# Shaping a minibinder for a Leminorella DUF3828 protein

Our target was a DUF3828 domain-containing protein from Leminorella: MFKPENRSTLDGLLAPSLIEQQQKSLDKPHQSTDIDYFLKVGYWDDSWNRVDVKSETIDGDSALLTVEIGFQGVSTPIETLAVTLRQQEQRWKISDVALIGAKDPCSTENDTRPEKTVKQSPQEAAEAFYRWYMSMELAEKEAEGGEDILNYVTANFWDQLYRIQYLGDDEGNYFTKSQDVLDDWQHVKSAPINQTPEKAQVDITLGGVEYPAKRLKVTLVPYKEMWKVCKIESKETN

We began with this three-helix minibinder of 79 residues: GITKDEKVKLDYHYHLLIKMKRELPDTPESRAIIAAFGARYEEYLALLDGTDDPGERARIVAAVLADIEEQQQRLIAAQ

Structure prediction before any mutation:
């Protein structure tokens, strides 16, 4: 019957468990292909030391917690998790950890009109993005870190970019689907695949001059008179 | 030169700074804060790329993170 003791037990079990998982992650080398189940990221940083339980719901032998993970002194969380606990033999144990709050990358609900508007077809927009992206990568400049990438991609995609980059099963860079960066990839070609009023897909070919080309399928959605990138997939070859 | 783990760490914190700016009112002051940091970030990356000593790279990484935290505080204070 008494609920406060159950809550205190939950807080104790959750906090030490997450701290222990955090310490275990610090003891391991980088794990770009290993995903930490409790943190839902492919990499861990020792400065991630804020764990806050923001809400809880207890229903009999089940509890659901909303947990934020972030930096001490910074209110913006790195991750927000749904943690499910089950009571077994009068002890609470973590039974599931899931990410919450992921927005649809292909929704433009959070996009804003840029200072300069360029009317483009989906093919032109996808090609312009890859010419810009490859110019930055080959110049060893930061394409993903500043605001310029928001001229090309949806805000919802951008907001999730580092999660997409580091939680995915992709080998290497999300935008090129490769661990390499080749000068040959400055040569960008495009072809339409499909277009409806609400969505377009464009075939992007990188390189193919000195080395075998890299083939990508780019999904775009309309925003005002523009088209914004919201998903990139490798085109498989047999 | 800068390692992949160092680059990922810095890029992620920079992303969080931009996210904070976007969640706050858009003002000329907030734009100026972010523009000035963006220029410094490119300089930091160039410096790290030219630095081979792991201890010196760690010191520079810490300085970049401290700069980011300072800009976050400036964004908040500008409200």

The site combined aromatic target residues, including W158, Y162 and Y166, with an acidic stretch from E140 to E147. The binder laid helix 1 across it, while helix 2 reached the target's E142.

Every structure and binding verdict here came from computation, not experiment. Each design was built on and compared with the baseline, our best binder up to that point.

## Helix 1 and the target's aromatic residues

The first design combined V to P at position 8, K to P at position 9 and H to Y at position 15. Its predicted affinity fell sharply, and no reliable pose emerged. Binder V8 had rested on target Y43 and Y166, and binder K9 had paired with target D45. Prolines probably disrupted helix 1, though their effect was not isolated.

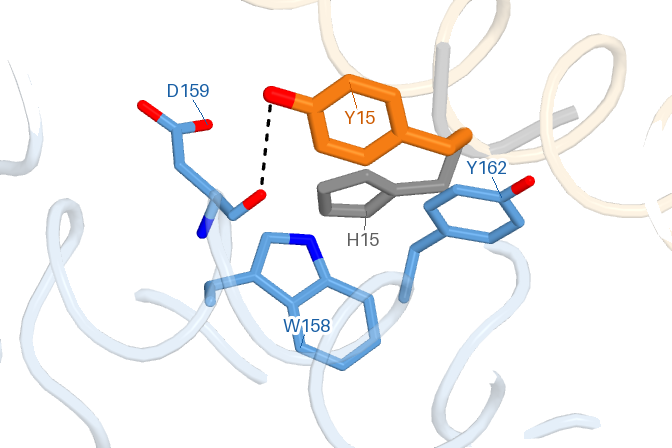
H to Y at position 15, with the old side chain gray, the new one orange, and target W158, D159 and Y162 blue. These views use one predicted model apiece and draw its polar contacts as dashes; some don't hold up in repeat predictions, and the text doesn't count them.

Next came D to E at position 5, H to Y at position 15 and I to V at position 34. Predicted binding went down, with the binder's placement uncertain. Binder D5 and I34 had only grazed the target, whereas H15 had sat against the target's W158, D159 and Y162.

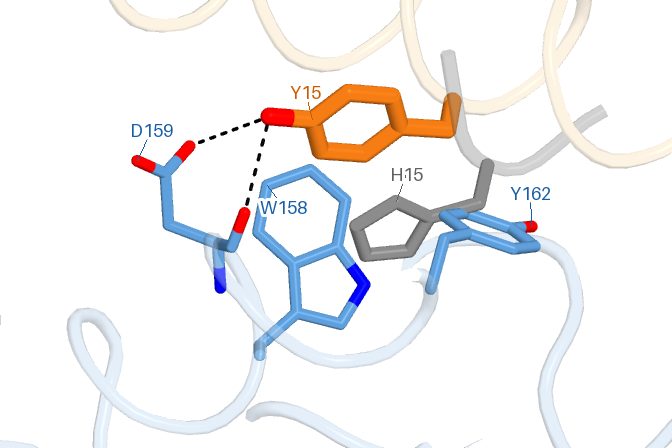
H to Y at position 15, beside target W158, D159 and Y162.

Another design took D to E at position 5, H to Y at position 15 and D to E at position 49. The computed verdict was an impaired binder, again without a dependable pose. Binder D49, on helix 2, had made no lasting contact, so suspicion fell on the recurring tyrosine.

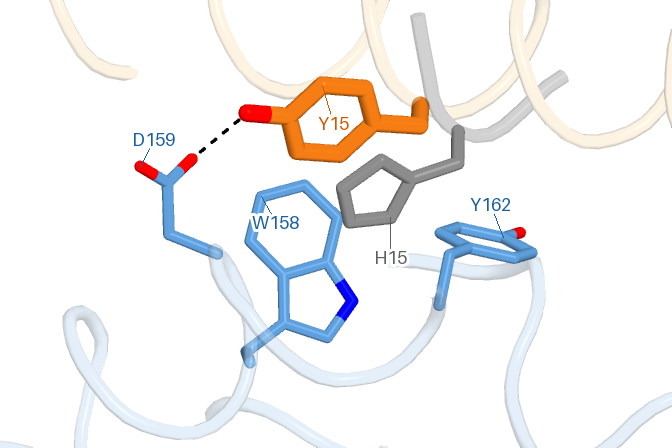
Target W158, D159 and Y162 around H to Y at position 15.

Then we had H to Y at position 15 alone. Modelled affinity decreased, and this mutation sufficed to unsettle the pose. The histidine had hydrogen-bonded to the backbone of target D159, and the longer tyrosine presumably could not reproduce its fit.

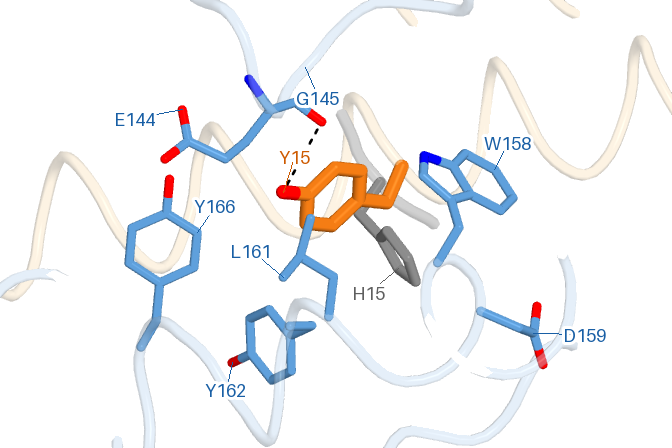
H to Y at position 15, among target E144, G145, W158, D159 and Y162.

With Y to F at position 12, predicted binding went up. The ring lost its hydrogen bond to the backbone of target I78 but still lay against target I78 and Y162. This greasy patch may have preferred a ring with no hydroxyl to strip of water. The design became our baseline.

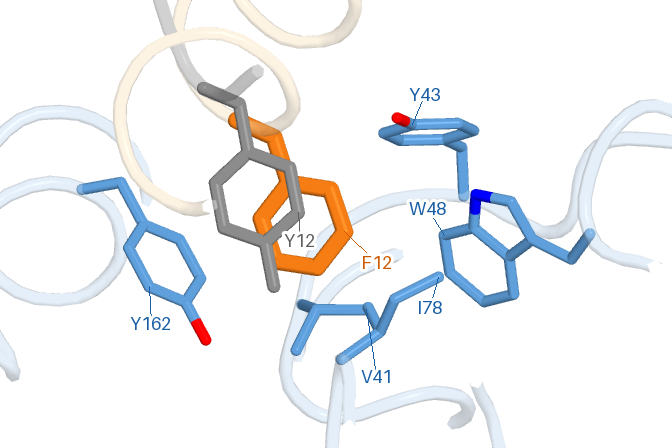
Y to F at position 12, near target W48, I78 and Y162.

For H to Y at position 15, R to M at position 22 and L to M at position 45, the prediction was a roughly equivalent binder. The pose, however, was different. Binder residues 15 and 22 left target W158 for a surface including target M1, L10 and L13, and binder residue 45 lost target E142. We kept the baseline.

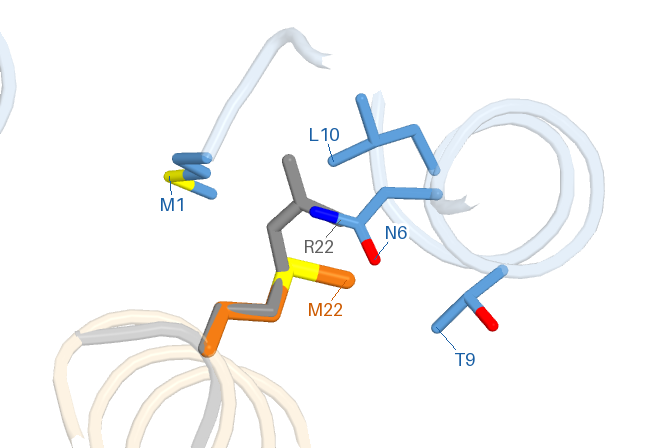
R to M at position 22, with the old binder laid onto the new pose by target M1, N6, T9 and L10.

The following design carried H to L at position 15, L to N at position 16 and E to N at position 42. Its expected affinity dropped steeply, leaving no trustworthy pose. Leucine could not supply the histidine's hydrogen bond, and asparagine tends to weaken helices. Binder L16 had lacked a stable contact, but binder E42 had held the backbone of target E142.

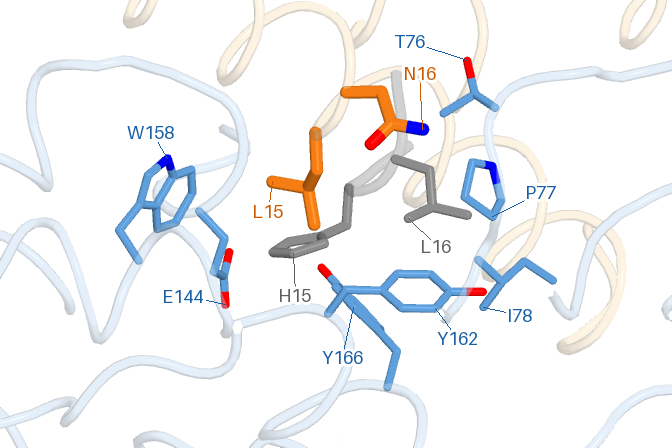
H to L at position 15 and L to N at position 16, near target T76, W158 and Y162.

With H to F at position 13, K to D at position 19 and I to V at position 76, computed binding went far down. The binder could not be placed reliably. Of its three original residues, only K19 had steadily touched the target, lying on target W158 and forming a salt bridge with D159. Reversing that charge plausibly introduced repulsion.

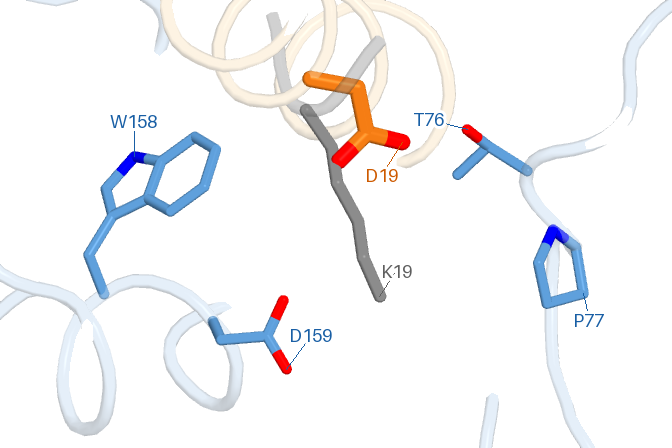
K to D at position 19, laid onto the earlier pose beside target W158 and D159.

## Helices 1 and 2 along the acidic stretch

We then saw D to E at position 5, I to V at position 34 and D to R at position 49. The modelled verdict was an improved binder. The binder's longer E5 reached target Y43, V34 still brushed target E147, and R49 just met target E140. Elsewhere, binder H15 gained a hydrogen bond to the backbone of target E144. A positive charge likely suited this acidic neighborhood, but the credit was shared, and all three mutations carried forward.

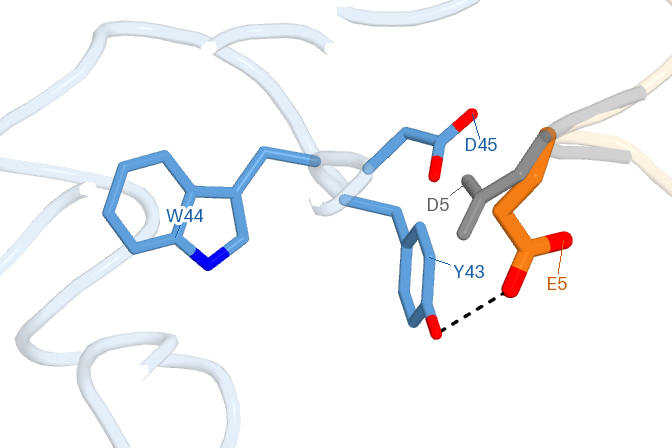
D to E at position 5, with the old binder laid onto the new pose by target Y43, W44 and D45.

After H to N at position 15, K to A at position 19 and E to H at position 42, predicted affinity decreased greatly. No convincing pose remained. Binder H15 and K19 had both leaned on target W158, and binder E42 on target K141 and E142. Smaller residues at 15 and 19 probably covered the tryptophan poorly, and alanine could not pair with target D159.

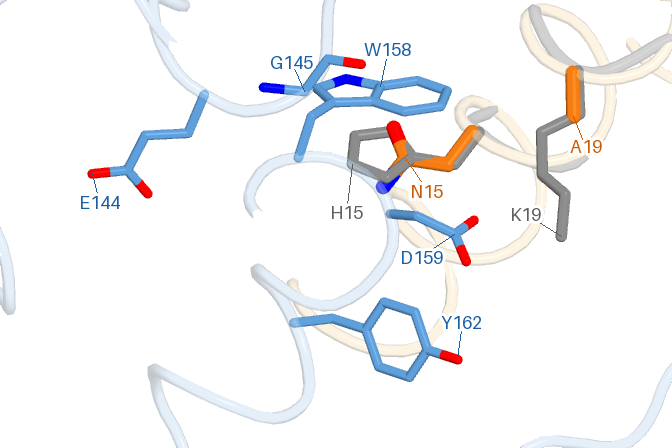
H to N at position 15 and K to A at position 19, laid onto the earlier pose near target E144, W158 and D159.

With R to M at position 22, E to Q at position 42 and L to M at position 45, modelled binding went up. Binder residue 22 gave up a hydrogen bond to the backbone of target N110, while binder Q42 and M45 preserved their predecessors' contacts. Binder R49 gained a salt bridge to target E142, and binder K4 a hydrogen bond to the backbone of target Y166. Removing a negative charge beside the acidic loop may have helped. All three mutations entered the baseline.

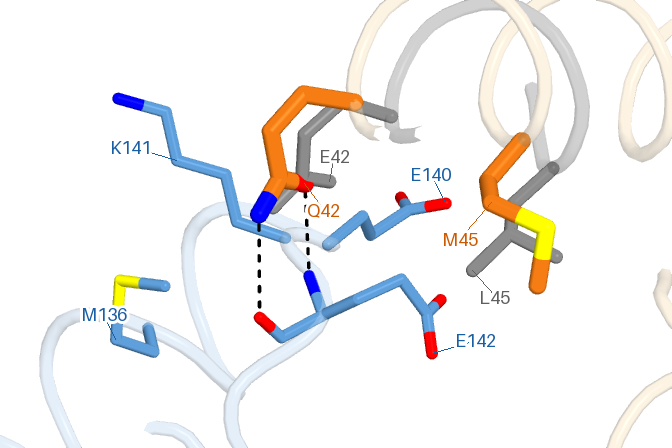
E to Q at position 42 and L to M at position 45, beside target E140, K141 and E142.

## The middle of helix 1 and its flanks

For D to E at position 11, Y to N at position 14 and H to I at position 15, the prediction was a badly impaired binder. Its position was unresolved. Binder D11 had hydrogen-bonded to target Y166, Y14 had covered target G145 and G146, and H15 had hydrogen-bonded to target E144 and W158. Losing both rings and the histidine's polar atoms was a likely cause.

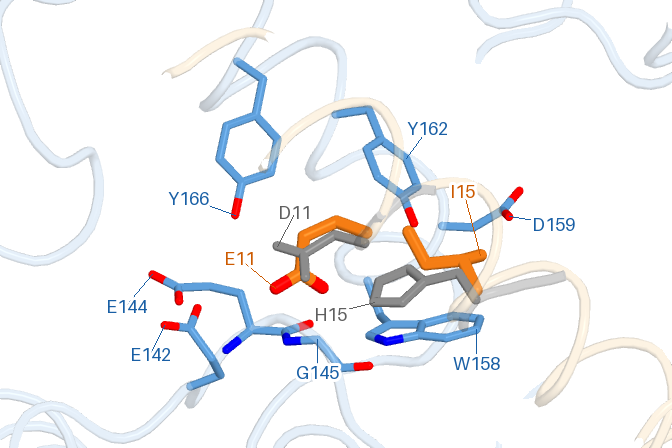
H to I at position 15 and D to E at position 11, laid onto the earlier pose near target E144, W158 and Y166.

With I to M at position 18 alone, computed affinity fell sharply. Methionine kept contact with target E147 and W158 but lost G146. That modest change hardly explained so large a drop, although isoleucine's more rigid shape may have fitted better.

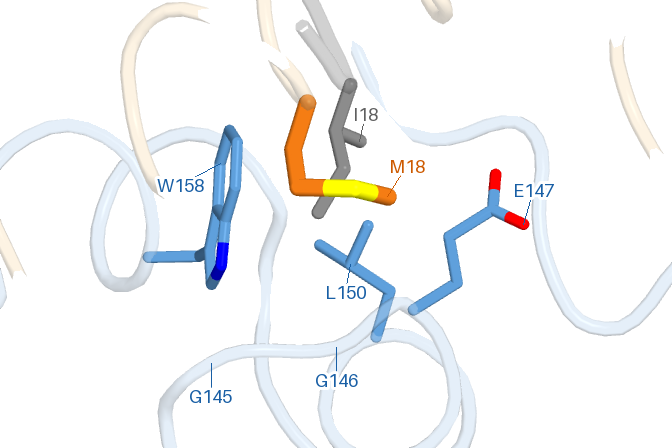
I to M at position 18, among target G146, E147, L150 and W158.

Next were K to E at position 7, Y to Q at position 14 and Q to N at position 42. Expected binding went far down. Binder residue 7 lost its salt bridges to target E142 and E144, plausibly a major cost. Binder Q14 and N42 hydrogen-bonded to the target's backbone but no longer nestled against target G146 and E142, respectively.

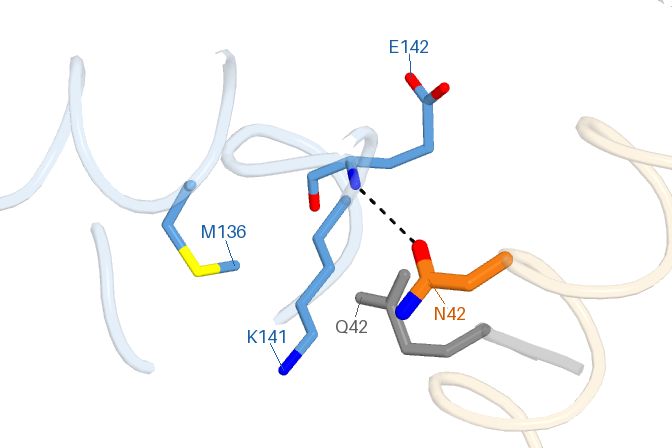
Q to N at position 42, beside target M136, K141 and E142.

Another design joined F to L at position 12, Q to W at position 42 and R to V at position 49. The computed verdict was a much poorer binder, in a shifted pose. The binder's smaller L12 touched target W48 but lost F71, T76 and P77. Binder W42 lacked glutamine's hydrogen bond, and V49 lost hold of the acidic loop. Any of these could have mattered.

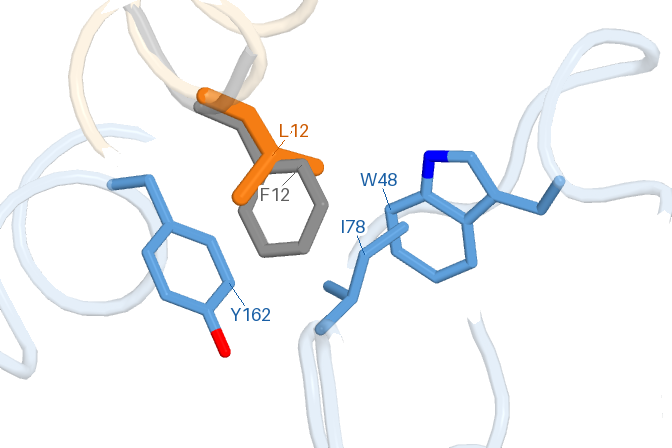
F to L at position 12, with the old binder laid onto the new pose by target W48, I78 and Y162.

After F to Y at position 12, H to Y at position 15 and I to F at position 18, predicted affinity decreased steeply. Binder Y12 hydrogen-bonded to the backbone of target P77 but lost target T76. Binder Y15 traded bonds with target E144 and W158 for bonding to D159, and binder F18 left target G146 and W158 for L150. The bulkier side chains apparently fitted less well despite their new hydrogen bonds.

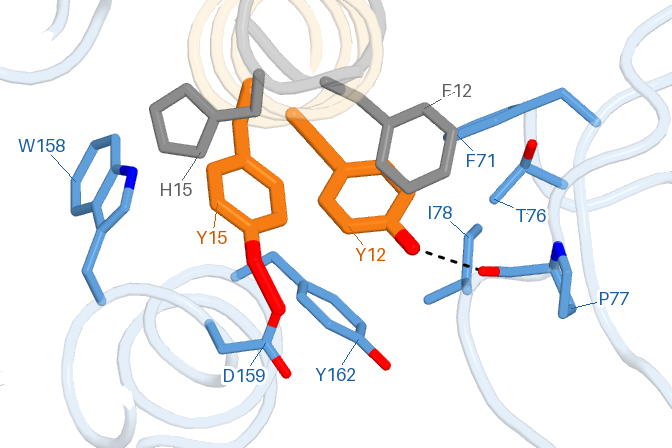
F to Y at position 12 and H to Y at position 15, near target P77, I78, W158 and D159.

With I to V at position 18, K to L at position 21 and R to H at position 49, modelled binding went down heavily. Valine retained isoleucine's partners, but binder L21 and H49 lost the salt bridges to target E147 and E142, respectively. Those charges seemed the likelier explanation, though valine was never tested alone.

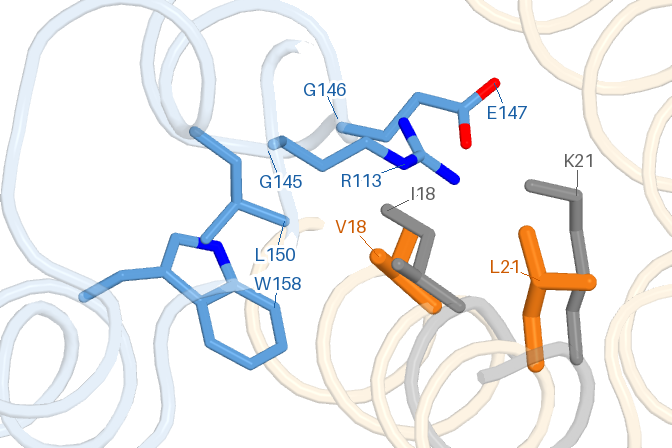
I to V at position 18 and K to L at position 21, near target R113, E147 and W158.

## The whole interface

The best design carried E5, F12, M22, V34, Q42, M45 and R49: GITKEEKVKLDFHYHLLIKMKMELPDTPESRAIVAAFGARYQEYMALLRGTDDPGERARIVAAVLADIEEQQQRLIAAQ

It was predicted to bind far better than the start, with a confidently modelled interface.

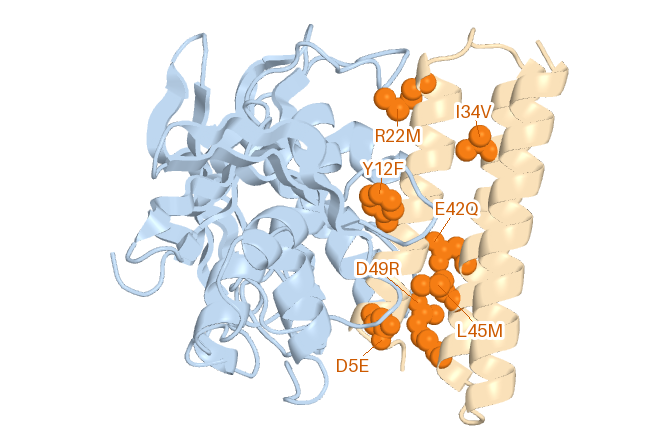
The final complex, with the target pale blue, the binder pale orange and the side chains that differ from the start as orange spheres.

So what did this target want? On binder helix 1, the predictions favored phenylalanine at 12 against target I78 and Y162, histidine at 15 bonding to target W158 and the backbone of E144, and isoleucine at 18 beside target G146. Single mutations supported each of these choices.

The remaining evidence came from combined mutations. It favored positive binder residues at 7, 19, 21 and 49 facing the target's acids, a ring at 14 over the target's glycines, and a neutral hydrogen-bonding glutamine at 42. The predictions argued against prolines in helix 1, removing or reversing those positive charges, and putting larger side chains at binder positions 12, 15 and 18.